# Mutating an antibody Fv against a Saccharibacillus DUF1292 protein

The target is a DUF1292 domain-containing protein from Saccharibacillus, and the sequence used may be a single domain of it.

Target sequence: MDIKIVNARMERMEDKSYKGKVEAEVTGHKEPYELTIYSKSGDMWEYSLHFLKQPGPEEEILAFEEFIENDGEAFDTLVDAAWDTMEPAGDEA

Starting antibody Fv: VH: EVTLKESGPALVKPTQTLTLTCTFSGFSLSIDGVGAGWIRQPPGKALEWLANINFYGNIFYNPSLKNRLTISKDTSKNQVVLTMTNMDPVDTATYYCARIQNSNFSVWGQGTMVTVSS VL: DIQMTQSPSSLSASVGDRVTITCLASEDVFIFLAWYQQKPGKAPKLLIYAASVLKSGVPSRFSGSGSGTDYTLTISSLQPEDFATYYCQQALIPPKTFGGGTKVEIK

Folding the sequences together gives this model.
Amino acid sequence: MDIKIVNARMERMEDKSYKGKVEAEVTGHKEPYELTIYSKSGDMWEYSLHFLKQPGPEEEILAFEEFIENDGEAFDTLVDAAWDTMEPAGDEA
Amino acid sequence: EVTLKESGPALVKPTQTLTLTCTFSGFSLSIDGVGAGWIRQPPGKALEWLANINFYGNIFYNPSLKNRLTISKDTSKNQVVLTMTNMDPVDTATYYCARIQNSNFSVWGQGTMVTVSS
Amino acid sequence: DIQMTQSPSSLSASVGDRVTITCLASEDVFIFLAWYQQKPGKAPKLLIYAASVLKSGVPSRFSGSGSGTDYTLTISSLQPEDFATYYCQQALIPPKTFGGGTKVEIK
């Protein structure tokens, strides 16, 4: 599955949690996607996948969900794309 | 088609340990990244979340149950297992297992009724 | 813990009516919000996830909306098969709490 990350951002919330947004296109799929990603502390992440603008085929979003959860690297790549957009307050520790 | 089925005792005495199994069909726990969770419902009452094991293998428990819960995968039997210690009559409920996908319970078992009484 | 307040607890409506059920979270759940339908004697069924994404096989008369703490399930034209109890759930952080449920009865 070929994924193109079109846009990504990560925000440190007032309560020091993290919320990210990743806009992605999947080659051969009809509609683009957005992931909302969240971590209370930055070490354990949840995601919510939905169509970016208008509903596309459910079989395609289900295939993308399965790829994210089964690939072993896909989710980490999506999280890193958003994480890497944060300001340098994320010094190497 | 993925299906789930709960199995375990219908009757448990107070203080005993309940062990419930959730058997997956149409999917392999040893090959695929699959999350699963347990939810219960006392008769005539709302749903109560118990535990999750997610696609990464991370485990979460309902903190109100004071470490009475253990969830695990048994990939050799294609099962997810819930153990709940020190059962009490207030724990009488229908117990459901469900597949977790995209942080949600996408497919549910039919449920198994567990009655706790002397 | 995130508390989920669902309203109303029950309602009665006629076939063809527009029905709205609300779910309030005690803090922002960032669209990590699902809706489930449960018919008597049956397991719950996922209707909507990510606040607004309709699960396959769910009729288009169902829709979800909301953001932040305020979420809504709408049935645009109630059908006889829609009498059930509806639950919202936040899926952001453990405990993954459910709302108290809304029982929908058809007149």

The site has two parts. The target's strands present K19, T36, Y38 and the stretch from E46 to H50, while its helices present acidic residues (E58, E65, E66, E69 and D76) alongside L62 and F75.

Every structure and binding outcome here is computed by a predictive model, not measured. Numbering is sequential along each chain. Each trial mutates the template, the best design so far, which stays unchanged unless a variant outperforms it.

## Light-chain I31S + F32R

Is light-chain I31S + F32R bad news for binding?

Result: Yes, predicted binding is far worse. In the template, light-chain I31 rests on target H50, and light-chain F32 covers target T36, Y38 and E46 to S48. The variant cannot be placed reliably. Losing hydrophobic cover over the strands is a plausible cause, though neither mutation is tested alone.

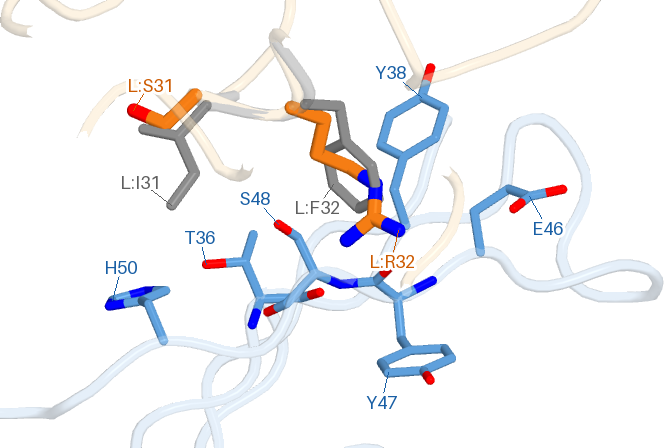
Light-chain I31S + F32R laid onto the template's pose, with old side chains gray, new ones orange and target residues, including Y38, E46 and H50, blue. Dashes in these pictures mark polar contacts in a single prediction; the text counts only contacts that most of the models share.

## Heavy-chain I100L + S103G

How does heavy-chain I100L + S103G alter the interaction with the target?

Result: The modelled interaction is diminished. Heavy-chain position 100 only grazes target E69 with either side chain. Heavy-chain S103 hydrogen-bonds to target E46 and the Y47 backbone, and glycine loses both bonds, making the missing hydroxyl the likelier cause. Light-chain packing on target E65 and H50 also goes.

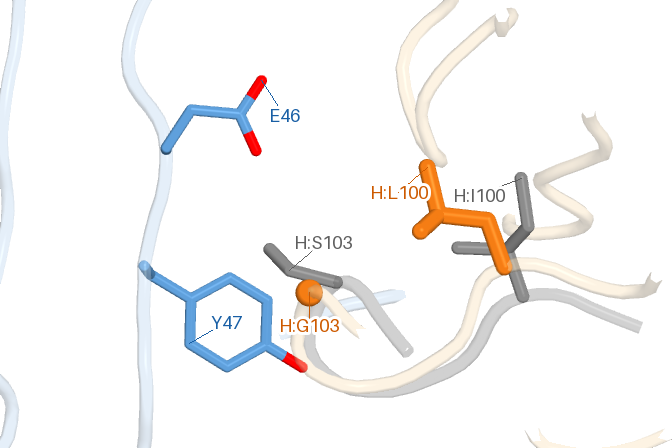
Heavy-chain I100L + S103G with target E46 and Y47.

## Heavy-chain N102S + light-chain F32L

Does heavy-chain N102S + light-chain F32L help or hurt?

Result: It hurts predicted binding. The serine still hydrogen-bonds to target L49 and E65, but lacks asparagine's packing and its bond to target E69. The leucine reaches target T36 and S48 while giving up Y38, E46 and Y47, which suggests that a flat ring suits this surface better. Either mutation could contribute.

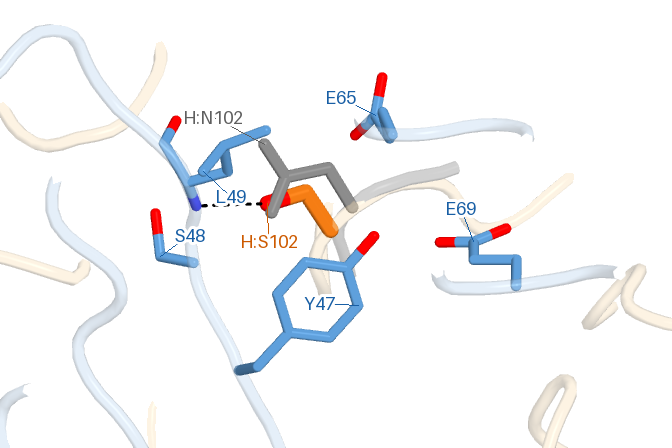
Heavy-chain N102S with target Y47, L49, E65 and E69.

## Light-chain F30M + Y49F

Is light-chain F30M + Y49F something I'd regret ordering?

Result: Probably; computed binding gets worse. Light-chain F30 lies against target M13, K19 and Y38, of which methionine retains only K19. Removing the hydroxyl from light-chain Y49, a framework residue, ends its hydrogen bond to target E65. Both mutations are chemically mild, yet each sheds contacts.

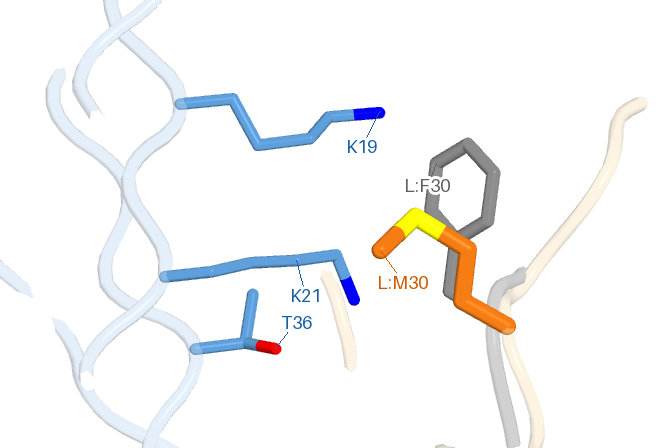
Light-chain F30M with target K19, K21 and T36, the old binder laid onto the new pose.

## Heavy-chain Y56W + light-chain A50V

Suppose someone swaps in heavy-chain Y56W + light-chain A50V. Is that an upgrade?

Result: No, it is a large predicted downgrade. Heavy-chain Y56 sits against target F75 and hydrogen-bonds to target D76, while light-chain A50 skims target S48 to H50. Both replacements are bulkier and might crowd the interface, but the variant has no dependable pose to confirm this.

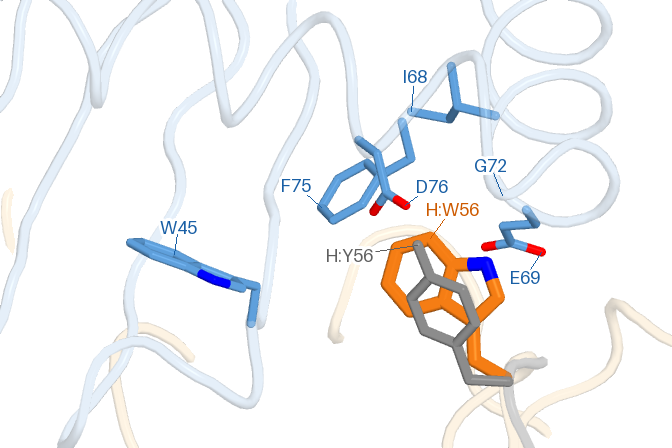
Heavy-chain Y56W with target W45, F75 and D76.

## Heavy-chain Y56R + Q101W

May I ask whether heavy-chain Y56R + Q101W is bad news for binding?

Result: Yes, the prediction is very bad news. Arginine replaces the tyrosine beside target F75 and D76, and tryptophan replaces a glutamine that brushes target L62, E65, E66 and E69. A bulky ring may suit that acidic helix poorly, but the pose is too uncertain to assign blame.

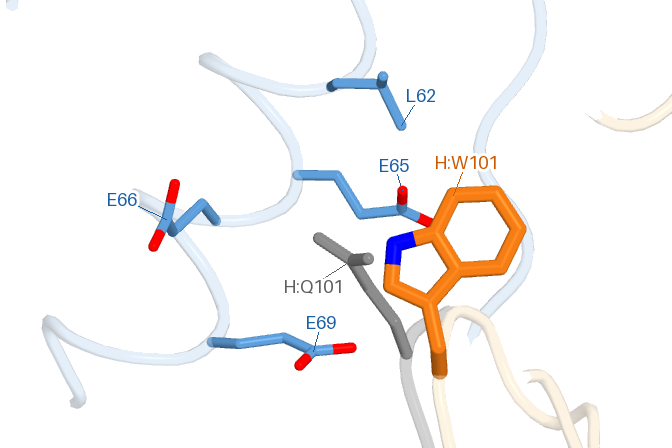
Heavy-chain Q101W with target L62, E65, E66 and E69.

## Heavy-chain D32H + light-chain S56K

How does heavy-chain D32H + light-chain S56K change the interaction?

Result: It leaves the predicted interaction essentially unaltered. Heavy-chain position 32 stays in marginal contact with target N70. Light-chain K56 keeps the packing and backbone hydrogen bond to target E58, but loses serine's side-chain bond and forms no salt bridge. Nearby opposite charges do not necessarily pair.

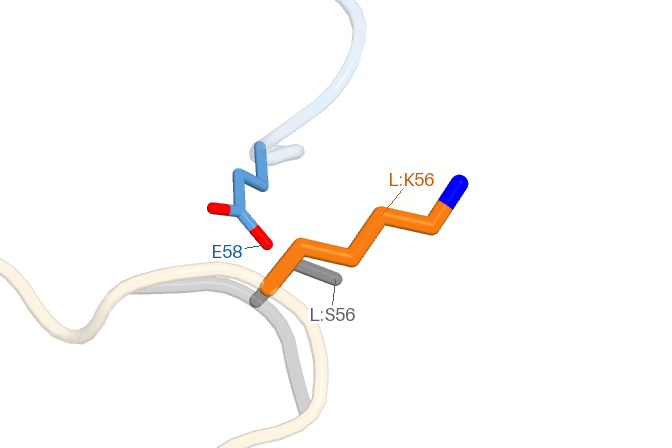
Light-chain S56K with target E58.

## Heavy-chain Q101R + N102S

Does heavy-chain Q101R + N102S help or hurt?

Result: It helps predicted binding, and this variant becomes the template. Where glutamine only brushes the helix, heavy-chain R101 packs against target L62 and E65 and forms a salt bridge with the latter. Heavy-chain S102 settles against target S48 and hydrogen-bonds to target Y47, L49 and E65. Elsewhere, heavy-chain S103 gains a backbone bond to target Y47, and light-chain D28 pairs with target K19, although some other light-chain contacts go.

Arginine's long, positive side chain seems well matched to the acidic helix. N102S also appears in an earlier losing pair, so its own contribution is unclear.

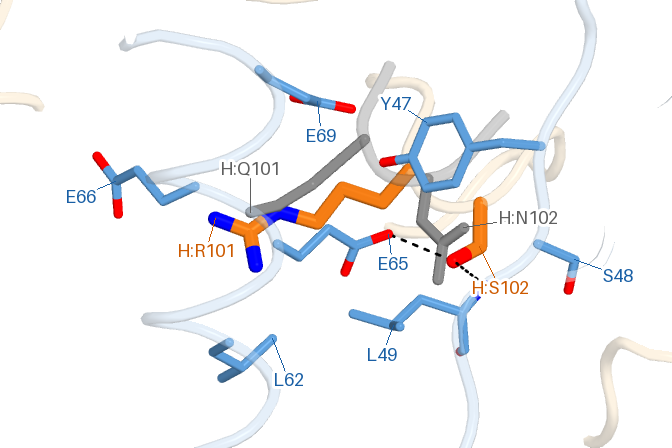
Heavy-chain Q101R + N102S with target Y47, S48, L49, L62 and E65.

## Heavy-chain G33N + light-chain A91R

Would I regret ordering heavy-chain G33N + light-chain A91R?

Result: Probably; binding is expected to get worse. The asparagine adds hydrogen bonds to target E69 and N70, but the arginine, replacing an alanine near target E46, finds no stable partner. Heavy-chain R101 shifts its salt bridge from target E65 to E69, and heavy-chain D32 approaches the like-charged target E66. These rearrangements may outweigh the new bonds.

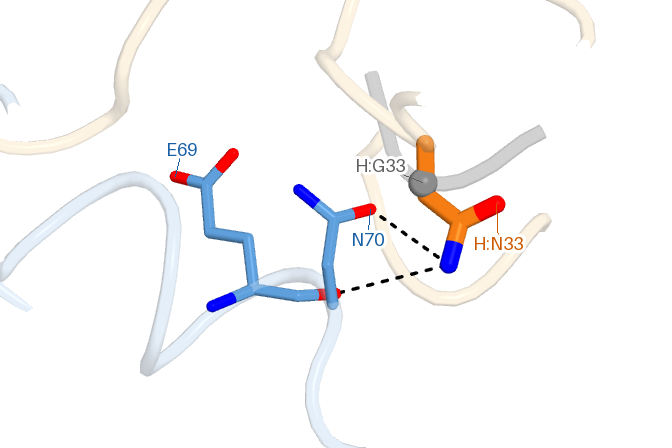
Heavy-chain G33N with target E69 and N70.

## Light-chain F30A + A91H

Suppose light-chain F30A + A91H goes in. Is that an upgrade?

Result: No, it is modelled as a steep downgrade. Alanine gives up the ring's packing against target K19, K21 and T36. The histidine gains a backbone hydrogen bond to target S48, but heavy-chain R101 loses its salt bridge to target E65. The damage appears to extend to both parts of the site.

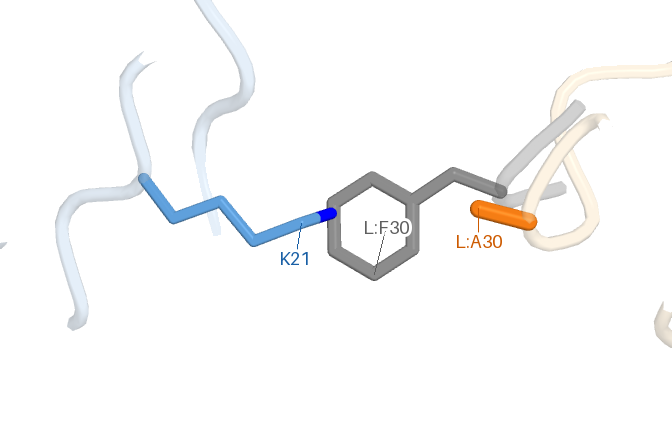
Light-chain F30A with target K21, the old binder laid onto the new pose.

## Heavy-chain F55I + R101N

Is heavy-chain F55I + R101N bad news for binding?

Result: Yes, computed binding falls sharply. The mutations remove the ring lying against target Y47, E69 and F75 and the charge paired with target E65. No trustworthy pose emerges, so the two losses cannot be weighed separately.

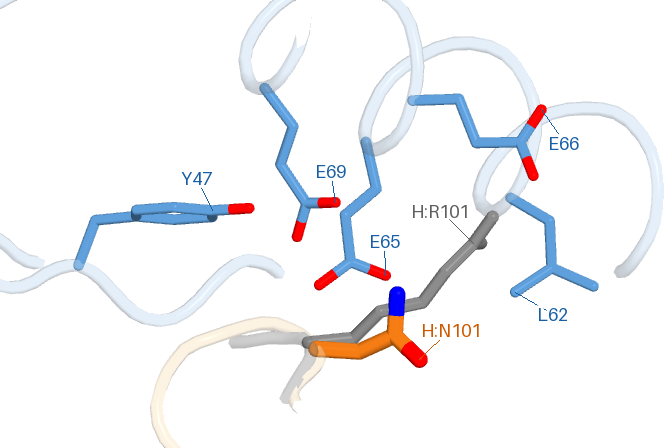
Heavy-chain R101N with target L62, E65 and E69.

## Heavy-chain Y56R + N58E

How does heavy-chain Y56R + N58E alter the interaction?

Result: The predicted interaction is enhanced, and both mutations join the template. Heavy-chain R56 keeps the packing against target F75 and trades a hydrogen bond to the target W45 backbone for a salt bridge with target D76. Heavy-chain E58 rests on target M44, just as asparagine does.

The new charge pair is a plausible source of the gain, though it is not isolated. This outcome also points to Q101W as the likelier problem in heavy-chain Y56R + Q101W.

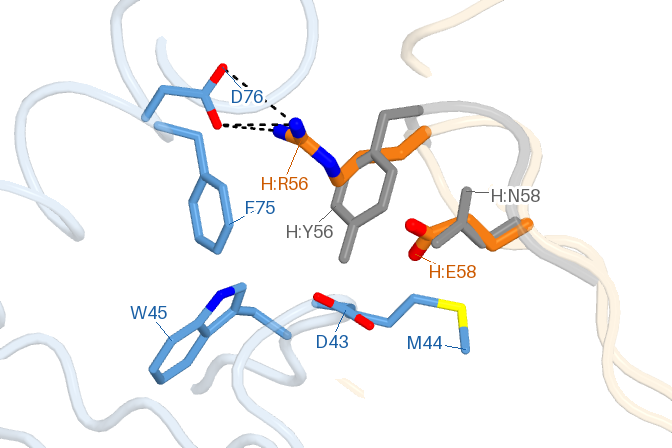
Heavy-chain Y56R + N58E with target M44, F75 and D76.

## Heavy-chain L29R + G33N

Does heavy-chain L29R + G33N help or hurt?

Result: Neither; modelled binding is about the same. The leucine has no lasting target contact, whereas arginine forms a salt bridge with target E66 and a hydrogen bond to target N70. The asparagine also leans on target N70. These added contacts do not explain the flat outcome, and the pair is not kept.

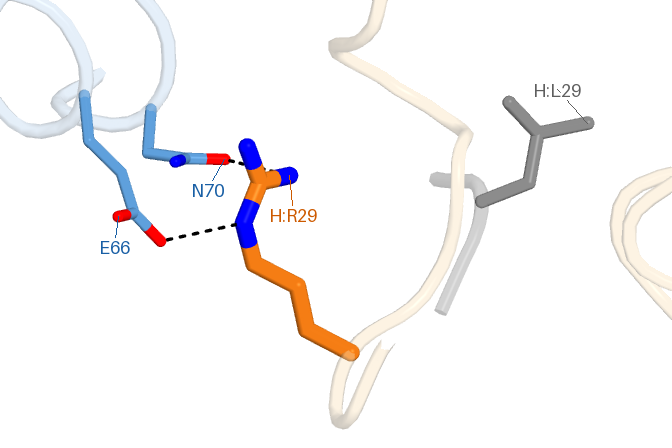
Heavy-chain L29R with target E66 and N70, the old binder laid onto the new pose.

## Heavy-chain R99K + S103K

Is heavy-chain R99K + S103K an order I'd regret?

Result: Probably; predicted binding gets much worse. Heavy-chain R99 makes no consistent target contact, but heavy-chain S103 bonds closely to target E46 and Y47. The variant's placement is unreliable. Lysine may be too long for the serine's niche despite the nearby acid, though an effect of R99K on loop shape is also possible.

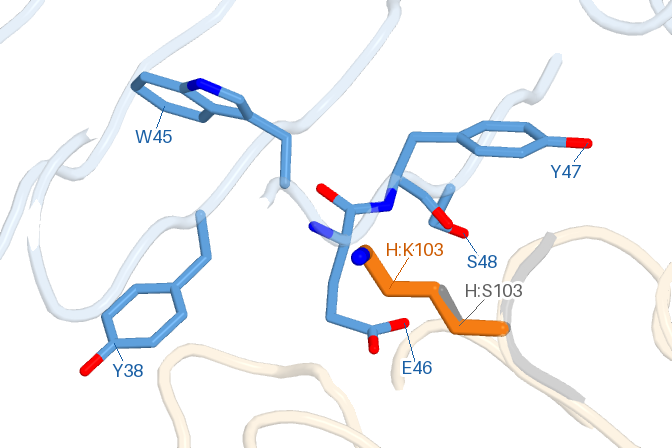
Heavy-chain S103K laid onto the template's pose, with target Y38, E46 and Y47.

## Heavy-chain R101G + light-chain K96R

Suppose someone swaps in heavy-chain R101G + light-chain K96R. Would binding get an upgrade?

Result: No, a major downgrade is predicted. Light-chain R96 preserves the salt bridge with target E46. The glycine, however, loses the hydrogen bond to the target L62 backbone and the packing and salt bridge at target E65. Heavy-chain R99 pairs with that glutamate instead, apparently without making up the loss.

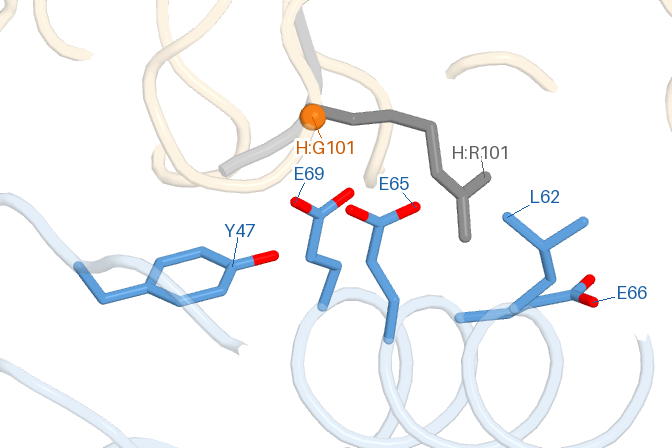
Heavy-chain R101G with target L62, E65 and E66.

## Heavy-chain E58N + R101G

May I ask whether heavy-chain E58N + R101G is bad news?

Result: Yes, expected binding is far weaker. The restored asparagine still rests on target M44, while the glycine hardly reaches the helix. Heavy-chain R99 again pairs with target E65, and heavy-chain S102 loses contacts with target S48 and E65. Two large drops with different partner mutations implicate R101G.

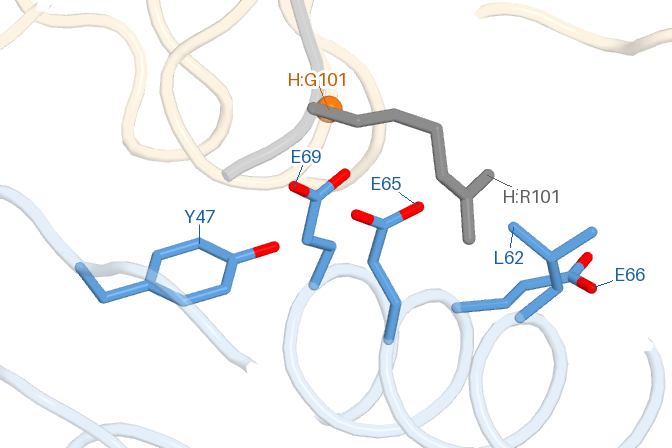
Heavy-chain R101G with target Y47, L62, E65 and E69.

## Heavy-chain G33Y + S102T

What does heavy-chain G33Y + S102T do to the interaction?

Result: The computed interaction is diminished. The tyrosine gains packing against target N70. The threonine keeps the bond to the target L49 backbone but packs on target Y47 and E65 instead of S48, while light-chain D28 loses its salt bridge to target K19. Added bulk at either position may shift the Fv on the strands.

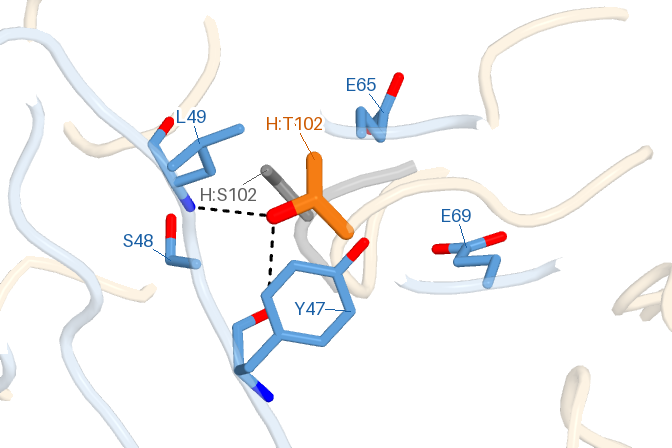
Heavy-chain S102T with target Y47, S48, L49 and E65.

## Light-chain I31A + V53D

Does light-chain I31A + V53D help or hurt?

Result: It hurts predicted binding badly. Alanine loses isoleucine's packing against target T36, and aspartate only grazes target H50 and F51, whereas valine packs against that histidine. Heavy-chain S102 also loses its bonds to target E65. Reduced hydrophobic contact and extra negative charge near an acidic target may both contribute.

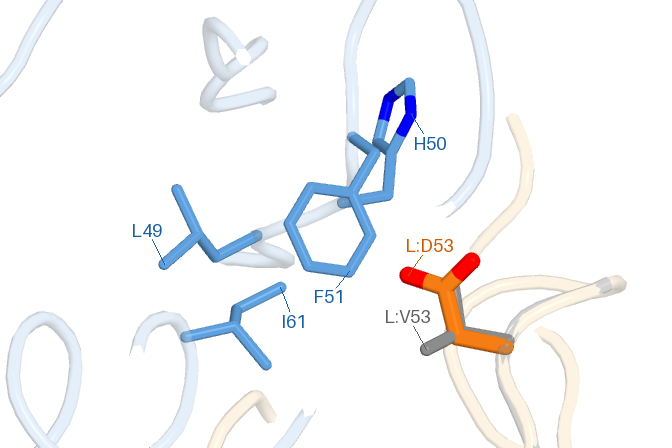
Light-chain V53D with target H50 and F51, the old binder laid onto the new pose.

## The final design

The best design carries heavy-chain Y56R + N58E + Q101R + N102S with the original light chain. It is predicted to bind far better than the start, with a confidently modelled interface.

Final sequence: VH: EVTLKESGPALVKPTQTLTLTCTFSGFSLSIDGVGAGWIRQPPGKALEWLANINFRGEIFYNPSLKNRLTISKDTSKNQVVLTMTNMDPVDTATYYCARIRSSNFSVWGQGTMVTVSS VL: DIQMTQSPSSLSASVGDRVTITCLASEDVFIFLAWYQQKPGKAPKLLIYAASVLKSGVPSRFSGSGSGTDYTLTISSLQPEDFATYYCQQALIPPKTFGGGTKVEIK

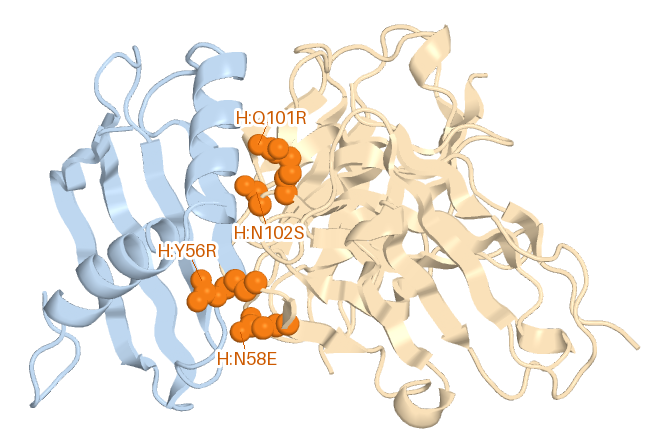
The whole final complex, with the target pale blue, the binder pale orange and side chains that differ from the start as orange spheres.

## What this target wants from a binder

Along the helices, the predictions favor long, positive side chains that both pack and pair: heavy-chain R101 at target L62 and E65, and heavy-chain R56 at target F75 and D76. Aromatic heavy-chain F55 covers target Y47, E69 and F75, while heavy-chain E58 and F60 rest on target M44.

Beside target E46 to L49, they favor small hydrogen-bonding residues, namely heavy-chain S102 and S103, with light-chain K96 pairing with target E46. Across the strand face, they favor aromatic light-chain F30 and F32, flanked by hydrophobic light-chain I31 and V53.

Because every mutation comes paired, lessons about single positions remain inferences. The predictions argue against trimming those light-chain hydrophobic residues or making them polar, replacing heavy-chain R101 with a short, neutral residue, and putting glycine or lysine at heavy-chain position 103. Positive charge also needs careful placement: variants carrying light-chain S56K or heavy-chain L29R bring no predicted gain, even when a new salt bridge forms.